# Shaping a minibinder against a colicin E3-like ribonuclease domain

The target is a colicin E3-like ribonuclease domain-containing protein from Paenibacillus, possibly represented here by a single domain.

Target sequence: MKTSTDWTGIPGSKYPLLMALRPTNMRNKNQRIYRDAQGYYYHKDALHSEVEVYDTRGKHLGVKTPEGDWHPKKGQDKRKTLKGII

Its site consists mostly of loops. One stretch runs from Thr8 through Gly9, Ile10 and Pro11 into helical Gly12, Ser13 and Lys14. Asn30, Gln31 and Lys44 offer polar groups, while Ala46 and Leu47 offer nonpolar surface.

The starting binder has 71 residues: SNYYRYYAEYVKIAYSLSEDELEDVIFDIKILLEHNRGATGKKAKRKVRNLKKALKNLKAALAEKKRAAAQ

A structure prediction model supplies every structure and binding outcome here, and none is measured experimentally. Each design makes replacements in the incumbent, the best binder so far, and they carry forward only if it becomes the new incumbent.

## 1. Asp24Phe

Binder Asp24, in helix 2, forms a salt bridge with target Arg27. Does Asp24Phe outperform the incumbent at binding?

Prediction: No, it underperforms by a wide margin. No reliable pose emerges, so losing the charge and adding a bulky ring are both possible causes.

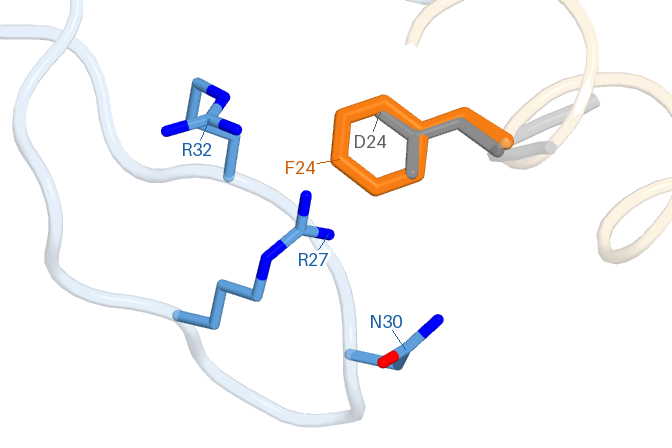
Asp24Phe is overlaid on the earlier pose near target Arg27, Asn30 and Arg32, with the old side chain gray, the new one orange and target residues blue. Dashes in these pictures mark polar contacts in a single prediction; the text counts only contacts that most of the models share.

## 2. Ile13Val

Binder Ile13, in helix 1, rests against target Ile10. What is the expected affinity change for Ile13Val?

Prediction: None to speak of. The shorter valine makes no lasting target contact, suggesting that this packing contributes little.

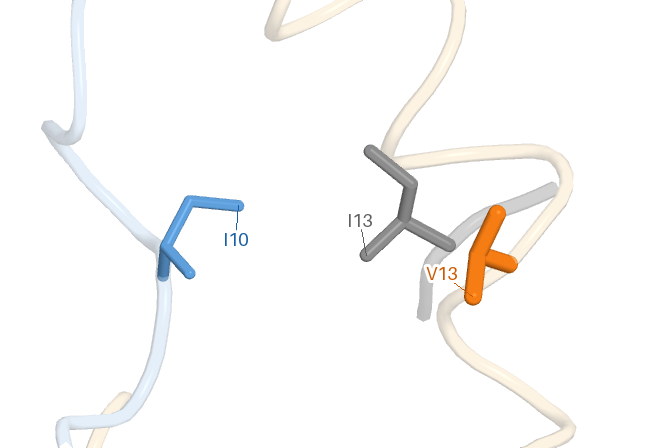
Ile13Val is shown beside target Ile10.

## 3. Ile29Thr

Binder Ile29, in helix 2, lies against target Gly9. Does Ile29Thr leave the target bound more firmly?

Prediction: No, less firmly. Threonine loses that contact and the pose shifts, removing binder Ile13's packing against target Ile10 and binder Glu21's against target Ser13. Nonpolar bulk here probably helps seat the helix.

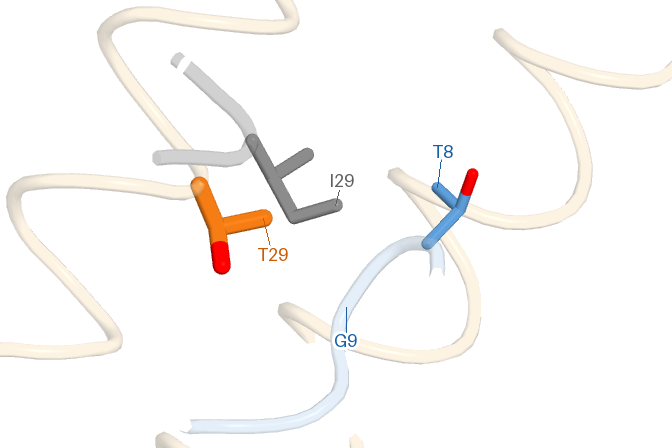
Ile29Thr appears with target Thr8 and Gly9.

## 4. Tyr4Asn/Leu17Gly/Val25Asp

In the binder's loops, Tyr4 grazes target Asp6 and Ile10, and Leu17 touches target Pro11 and Lys14. In helix 2, Val25 covers target Gly9, Ile10 and Pro11. Are these replacements good or bad for binding?

Prediction: Very bad. In a different pose, Asn4 and Gly17 lack stable contacts, while Asp25 touches target Pro11, hydrogen-bonds to Ser13 and pairs with Lys14. These polar contacts apparently cannot repay the lost nonpolar packing, though no single replacement can be blamed.

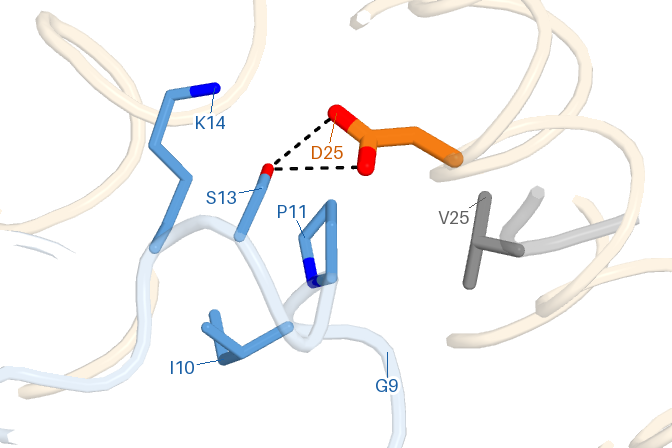
Val25Asp is shown with target Gly9, Ile10, Pro11, Ser13 and Lys14.

## 5. Leu17Gln

Binder loop residue Leu17 leans on target Pro11 and Lys14. Does Leu17Gln strengthen or weaken the complex?

Prediction: It weakens it. Gln17 retains only target Pro11, and binder Val25 loses target Ile10. A polar amide probably suits this nonpolar patch less well.

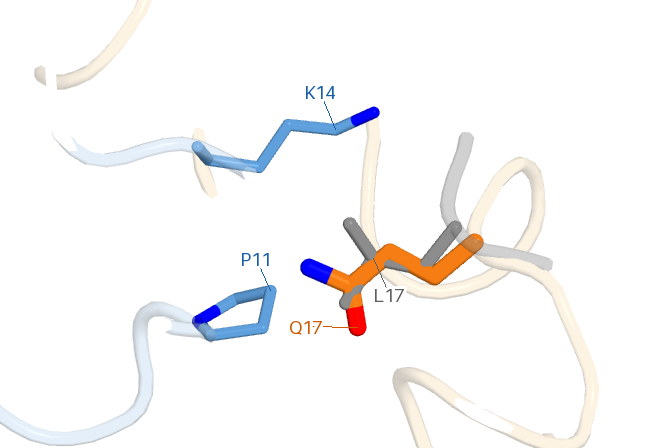
Leu17Gln appears beside target Pro11 and Lys14.

## 6. Tyr3Arg

Binder Tyr3, in the N-terminal loop, has no consistent target partner. How does Tyr3Arg affect complex formation?

Prediction: Complex formation is essentially unaffected. Arginine finds no partner either, which likely explains why the added charge is tolerated.

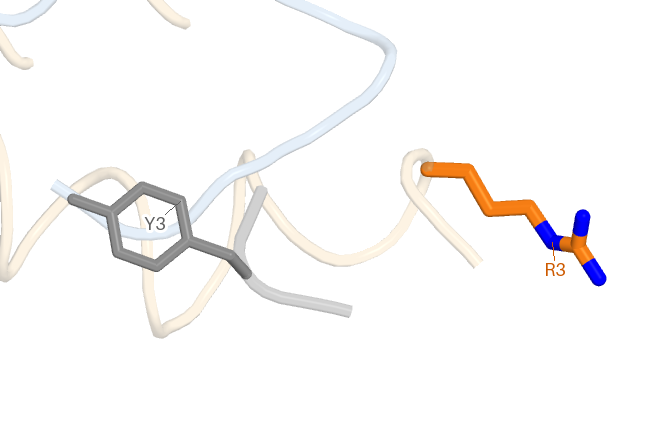
Tyr3Arg is shown with the old binder overlaid on the new pose and no target residue close enough to draw.

## 7. Tyr4Arg

Binder loop residue Tyr4 only brushes target Asp6 and Ile10. Does Tyr4Arg outperform the incumbent?

Prediction: No, they perform alike. Arg4 makes no lasting contact, although binder Tyr6 now meets target Asp6. Position 4 seems peripheral.

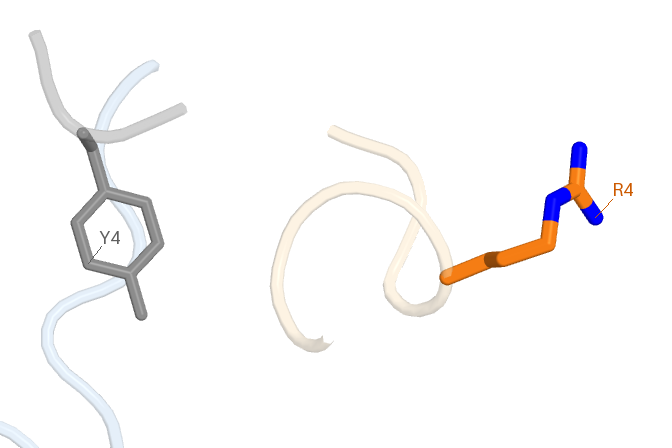
Tyr4Arg is shown with the old binder placed on the new pose and no target residue within drawing range.

## 8. Glu21Ala

Binder Glu21, in helix 2, lies against target Pro11 and Ser13, hydrogen-bonds to that serine and forms a salt bridge with target Lys14. What affinity change is expected for Glu21Ala?

Prediction: A large decrease. The binder cannot be placed with confidence. Alanine's side chain can make neither polar interaction, so the glutamate probably serves as an anchor.

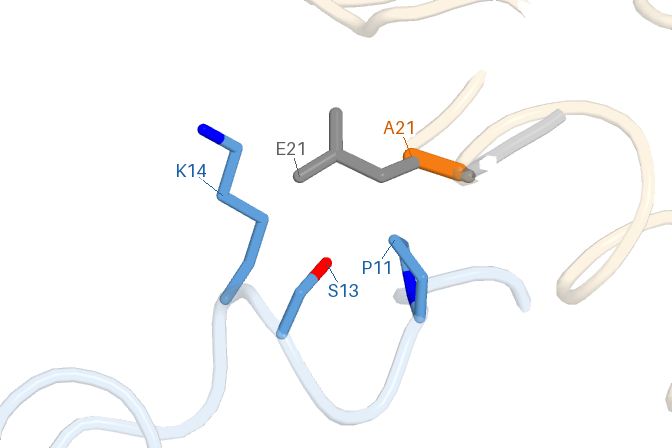
Glu21Ala is overlaid on the earlier pose beside target Pro11, Ser13 and Lys14.

## 9. Asp24Lys/Ile29Ser/Leu32Val

Along binder helix 2, Asp24 pairs with target Arg27, Ile29 touches target Gly9, and Leu32 meets target Leu47. Do these replacements leave the target held more firmly?

Prediction: No, far less firmly. There is no dependable pose to inspect. Charge reversal near arginine and reduced nonpolar bulk may both contribute.

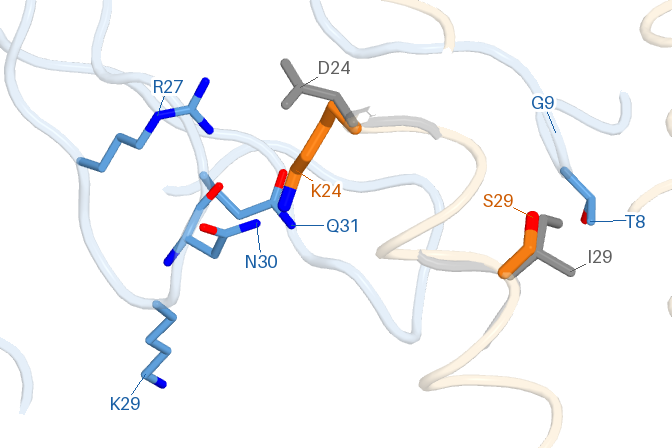
Asp24Lys/Ile29Ser is overlaid on the earlier pose near target Thr8, Gly9, Arg27 and Gln31.

## 10. Leu17Trp

Binder Leu17 reaches from its loop to target Pro11 and Lys14. Is Leu17Trp good or bad for binding?

Prediction: Good, and this design becomes the incumbent. Trp17 lies against target Ile10 and Pro11, while binder Ile13 loses its contact with that isoleucine. Binder Asp24 trades target Arg27 for a salt bridge with target Lys44 and a hydrogen bond to the target's Gly12 backbone. The broad indole ring plausibly covers the nonpolar patch better than leucine or glutamine.

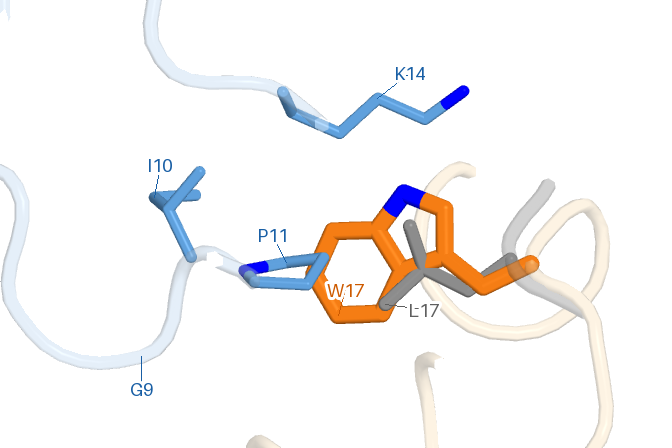
Leu17Trp appears with target Gly9, Ile10, Pro11 and Lys14.

## 11. Val25Tyr

Binder Val25, in helix 2, sits against target Gly9, Ile10 and Pro11. Does Val25Tyr strengthen or weaken the complex?

Prediction: It weakens it greatly. Tyr25 touches target Gly9 and Pro11 and hydrogen-bonds to the glycine's backbone, but the pose shifts. Despite new contacts with target Lys14, Arg27 and Arg32, binder Tyr10 loses target Gly9 and binder Trp17 loses target Ile10. The ring is probably too large for this space.

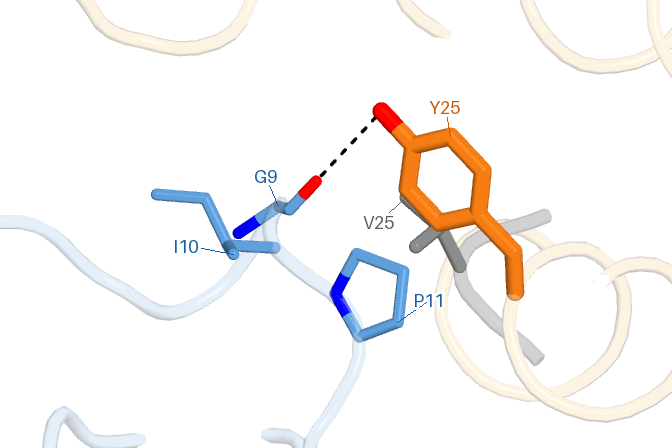
Val25Tyr is shown against target Gly9, Ile10 and Pro11.

## 12. Lys12Phe/Phe27Val/Asp28Ser

Binder Lys12, in helix 1, has no regular target contact. In helix 2, Phe27 touches target Asn30, while Asp28 hydrogen-bonds to target Gln31, pairs with Lys44 and touches Ala46. How do these replacements affect complex formation?

Prediction: Complex formation is favored, and all three join Trp17 in the new incumbent. Phe12 has no stable partner, Val27 keeps target Asn30, and Ser28 hydrogen-bonds to target Gln31 and Lys44. Binder Ile31 loses target Leu47. Smaller side chains may let helix 2 settle better, but the contacts do not clearly explain the gain, and no replacement is isolated.

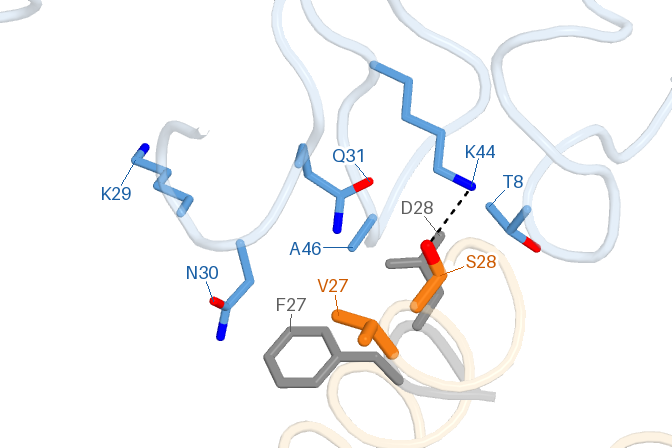
Phe27Val/Asp28Ser appears with target Asn30, Gln31, Lys44 and Ala46.

## 13. Leu32His

Binder Leu32, in helix 2, rests on target Leu47. Does Leu32His outperform the incumbent?

Prediction: No, it underperforms. His32 keeps target Leu47 and hydrogen-bonds to target Thr8 and the Ala46 backbone, and the binder's N-terminus gains hydrogen bonds too. However, binder Tyr10 and Ser28 lose theirs to target Gly9 and Gln31, respectively. The new bonds may not repay those losses or the cost of burying a polar ring.

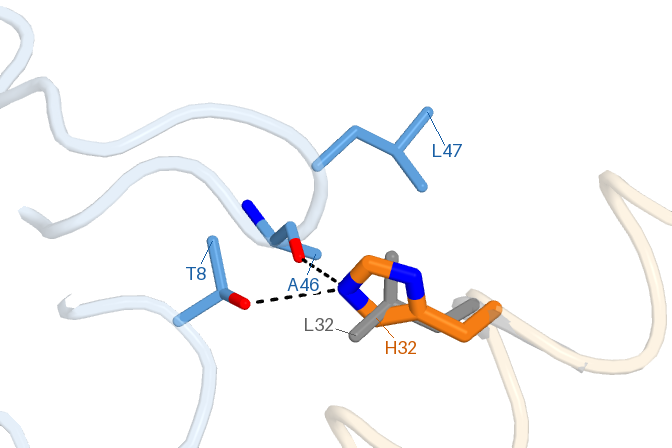
Leu32His is shown with target Thr8, Ala46 and Leu47.

## 14. Asp24Ser

Binder Asp24, in helix 2, now hydrogen-bonds to the target's Gly12 backbone and pairs with target Lys44. What is the expected affinity change for Asp24Ser?

Prediction: A decrease. Ser24 hydrogen-bonds to target Gln31, binder Ser28 loses its bond to that residue, and binder Ile31 leaves target Ala46. New salt bridges from binder Asp20 to target Arg27 and Arg32 apparently do not compensate. Together with the phenylalanine result, this suggests that position 24 benefits from negative charge.

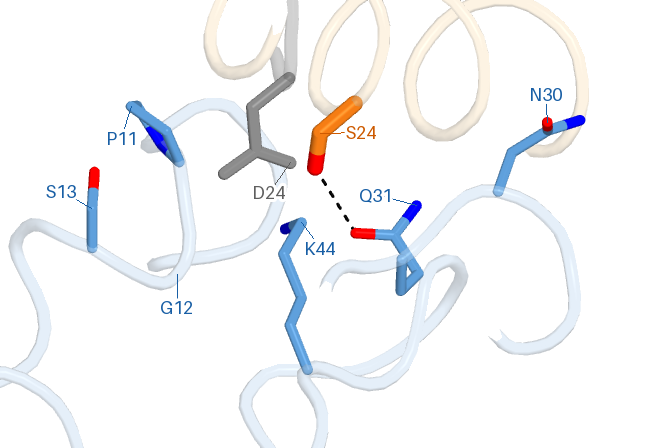
Asp24Ser appears near target Gly12, Gln31 and Lys44.

## 15. Tyr10Phe/Glu21Ala/Ser28Asp

Binder Tyr10, in helix 1, touches target Gly9 and hydrogen-bonds to its backbone. In helix 2, Glu21 engages target Pro11, Ser13 and Lys14, and Ser28 bonds to target Gln31 and Lys44. Do these replacements leave the target bound more firmly?

Prediction: No, much less firmly. Phe10 disengages and Ala21 keeps only target Pro11, while Asp28 hydrogen-bonds to target Gln31 and forms a salt bridge with Lys44. Design 8 makes Glu21Ala a likely contributor, but the others may share responsibility.

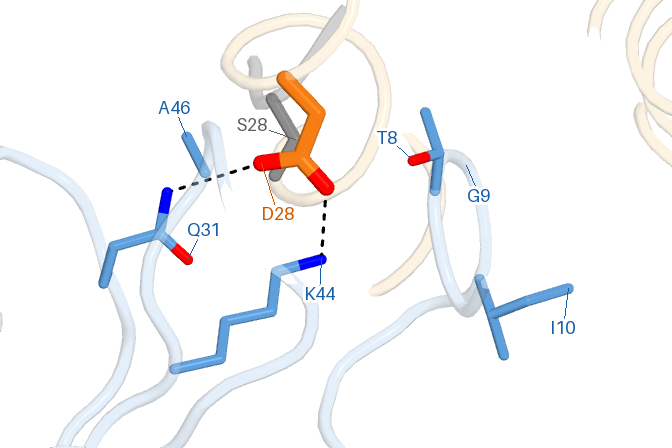
Ser28Asp is shown with target Gln31, Lys44 and Ala46.

## 16. Trp17Leu/Val25Glu/Val27Tyr

Binder loop residue Trp17 covers target Ile10 and Pro11. In helix 2, Val25 meets target Gly9 and Ile10, and Val27 meets target Asn30. Is this combination good or bad for binding?

Prediction: Very bad. No trustworthy pose results. Undoing the favorable tryptophan and placing a charge against nonpolar surface are plausible causes, although the three effects cannot be separated.

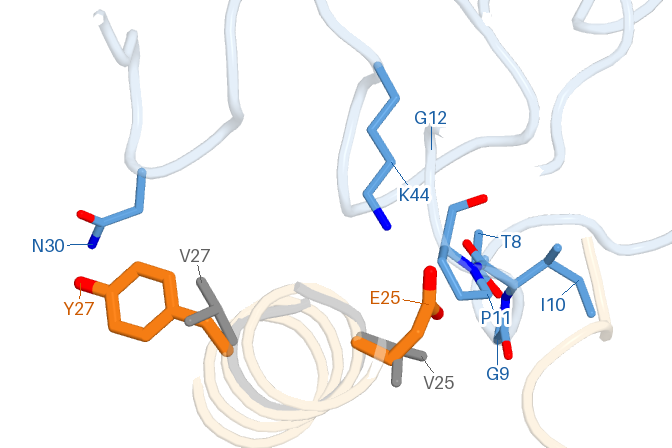
Val25Glu/Val27Tyr is overlaid on the earlier pose near target Gly9, Ile10, Pro11 and Asn30.

## What this target wants from a binder

Design 12 is the best overall, carrying Lys12Phe/Leu17Trp/Phe27Val/Asp28Ser. Its interface is confidently modelled, and its predicted binding is far better than the starting binder's.

Final sequence: SNYYRYYAEYVFIAYSWSEDELEDVIVSIKILLEHNRGATGKKAKRKVRNLKKALKNLKAALAEKKRAAAQ

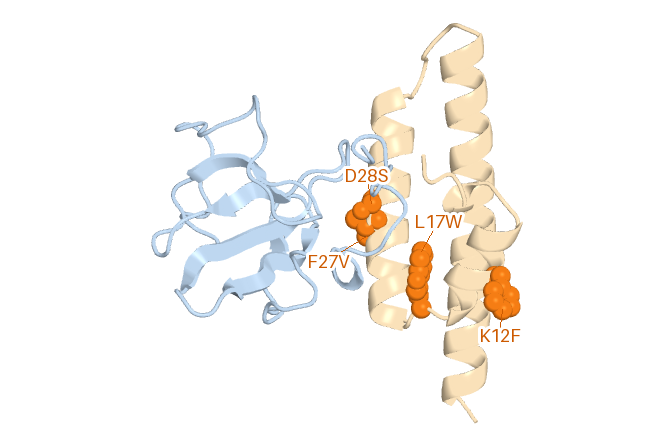
The final complex shows the target in pale blue and the binder in pale orange, with side chains that differ from the start as orange spheres.

The predictions favor nonpolar cover over target Gly9, Ile10 and Pro11, with a broad tryptophan at binder position 17 and a compact valine at 25. They also favor acidic anchors: binder Glu21 for target Ser13 and Lys14, and binder Asp24 for target Gly12 and Lys44. Binder Tyr10 adds a hydrogen bond to the target's Gly9 backbone.

Farther along helix 2, binder Ile29 and Leu32 fare better than the polar alternatives tried, and binder Ile31 and His35 help cover target Ala46 and Leu47. The small binder residues Val27 and Ser28 appear to suit target Asn30, Gln31 and Lys44, though their predicted benefit is seen only together with binder Phe12. Binder positions 3, 4 and 13 tolerate the single replacements tried.

The predictions argue against removing either acidic anchor, making position 17 polar, or putting bulk, and probably charge, at 25. Extra hydrogen bonds are no guarantee of stronger predicted binding when they displace existing contacts.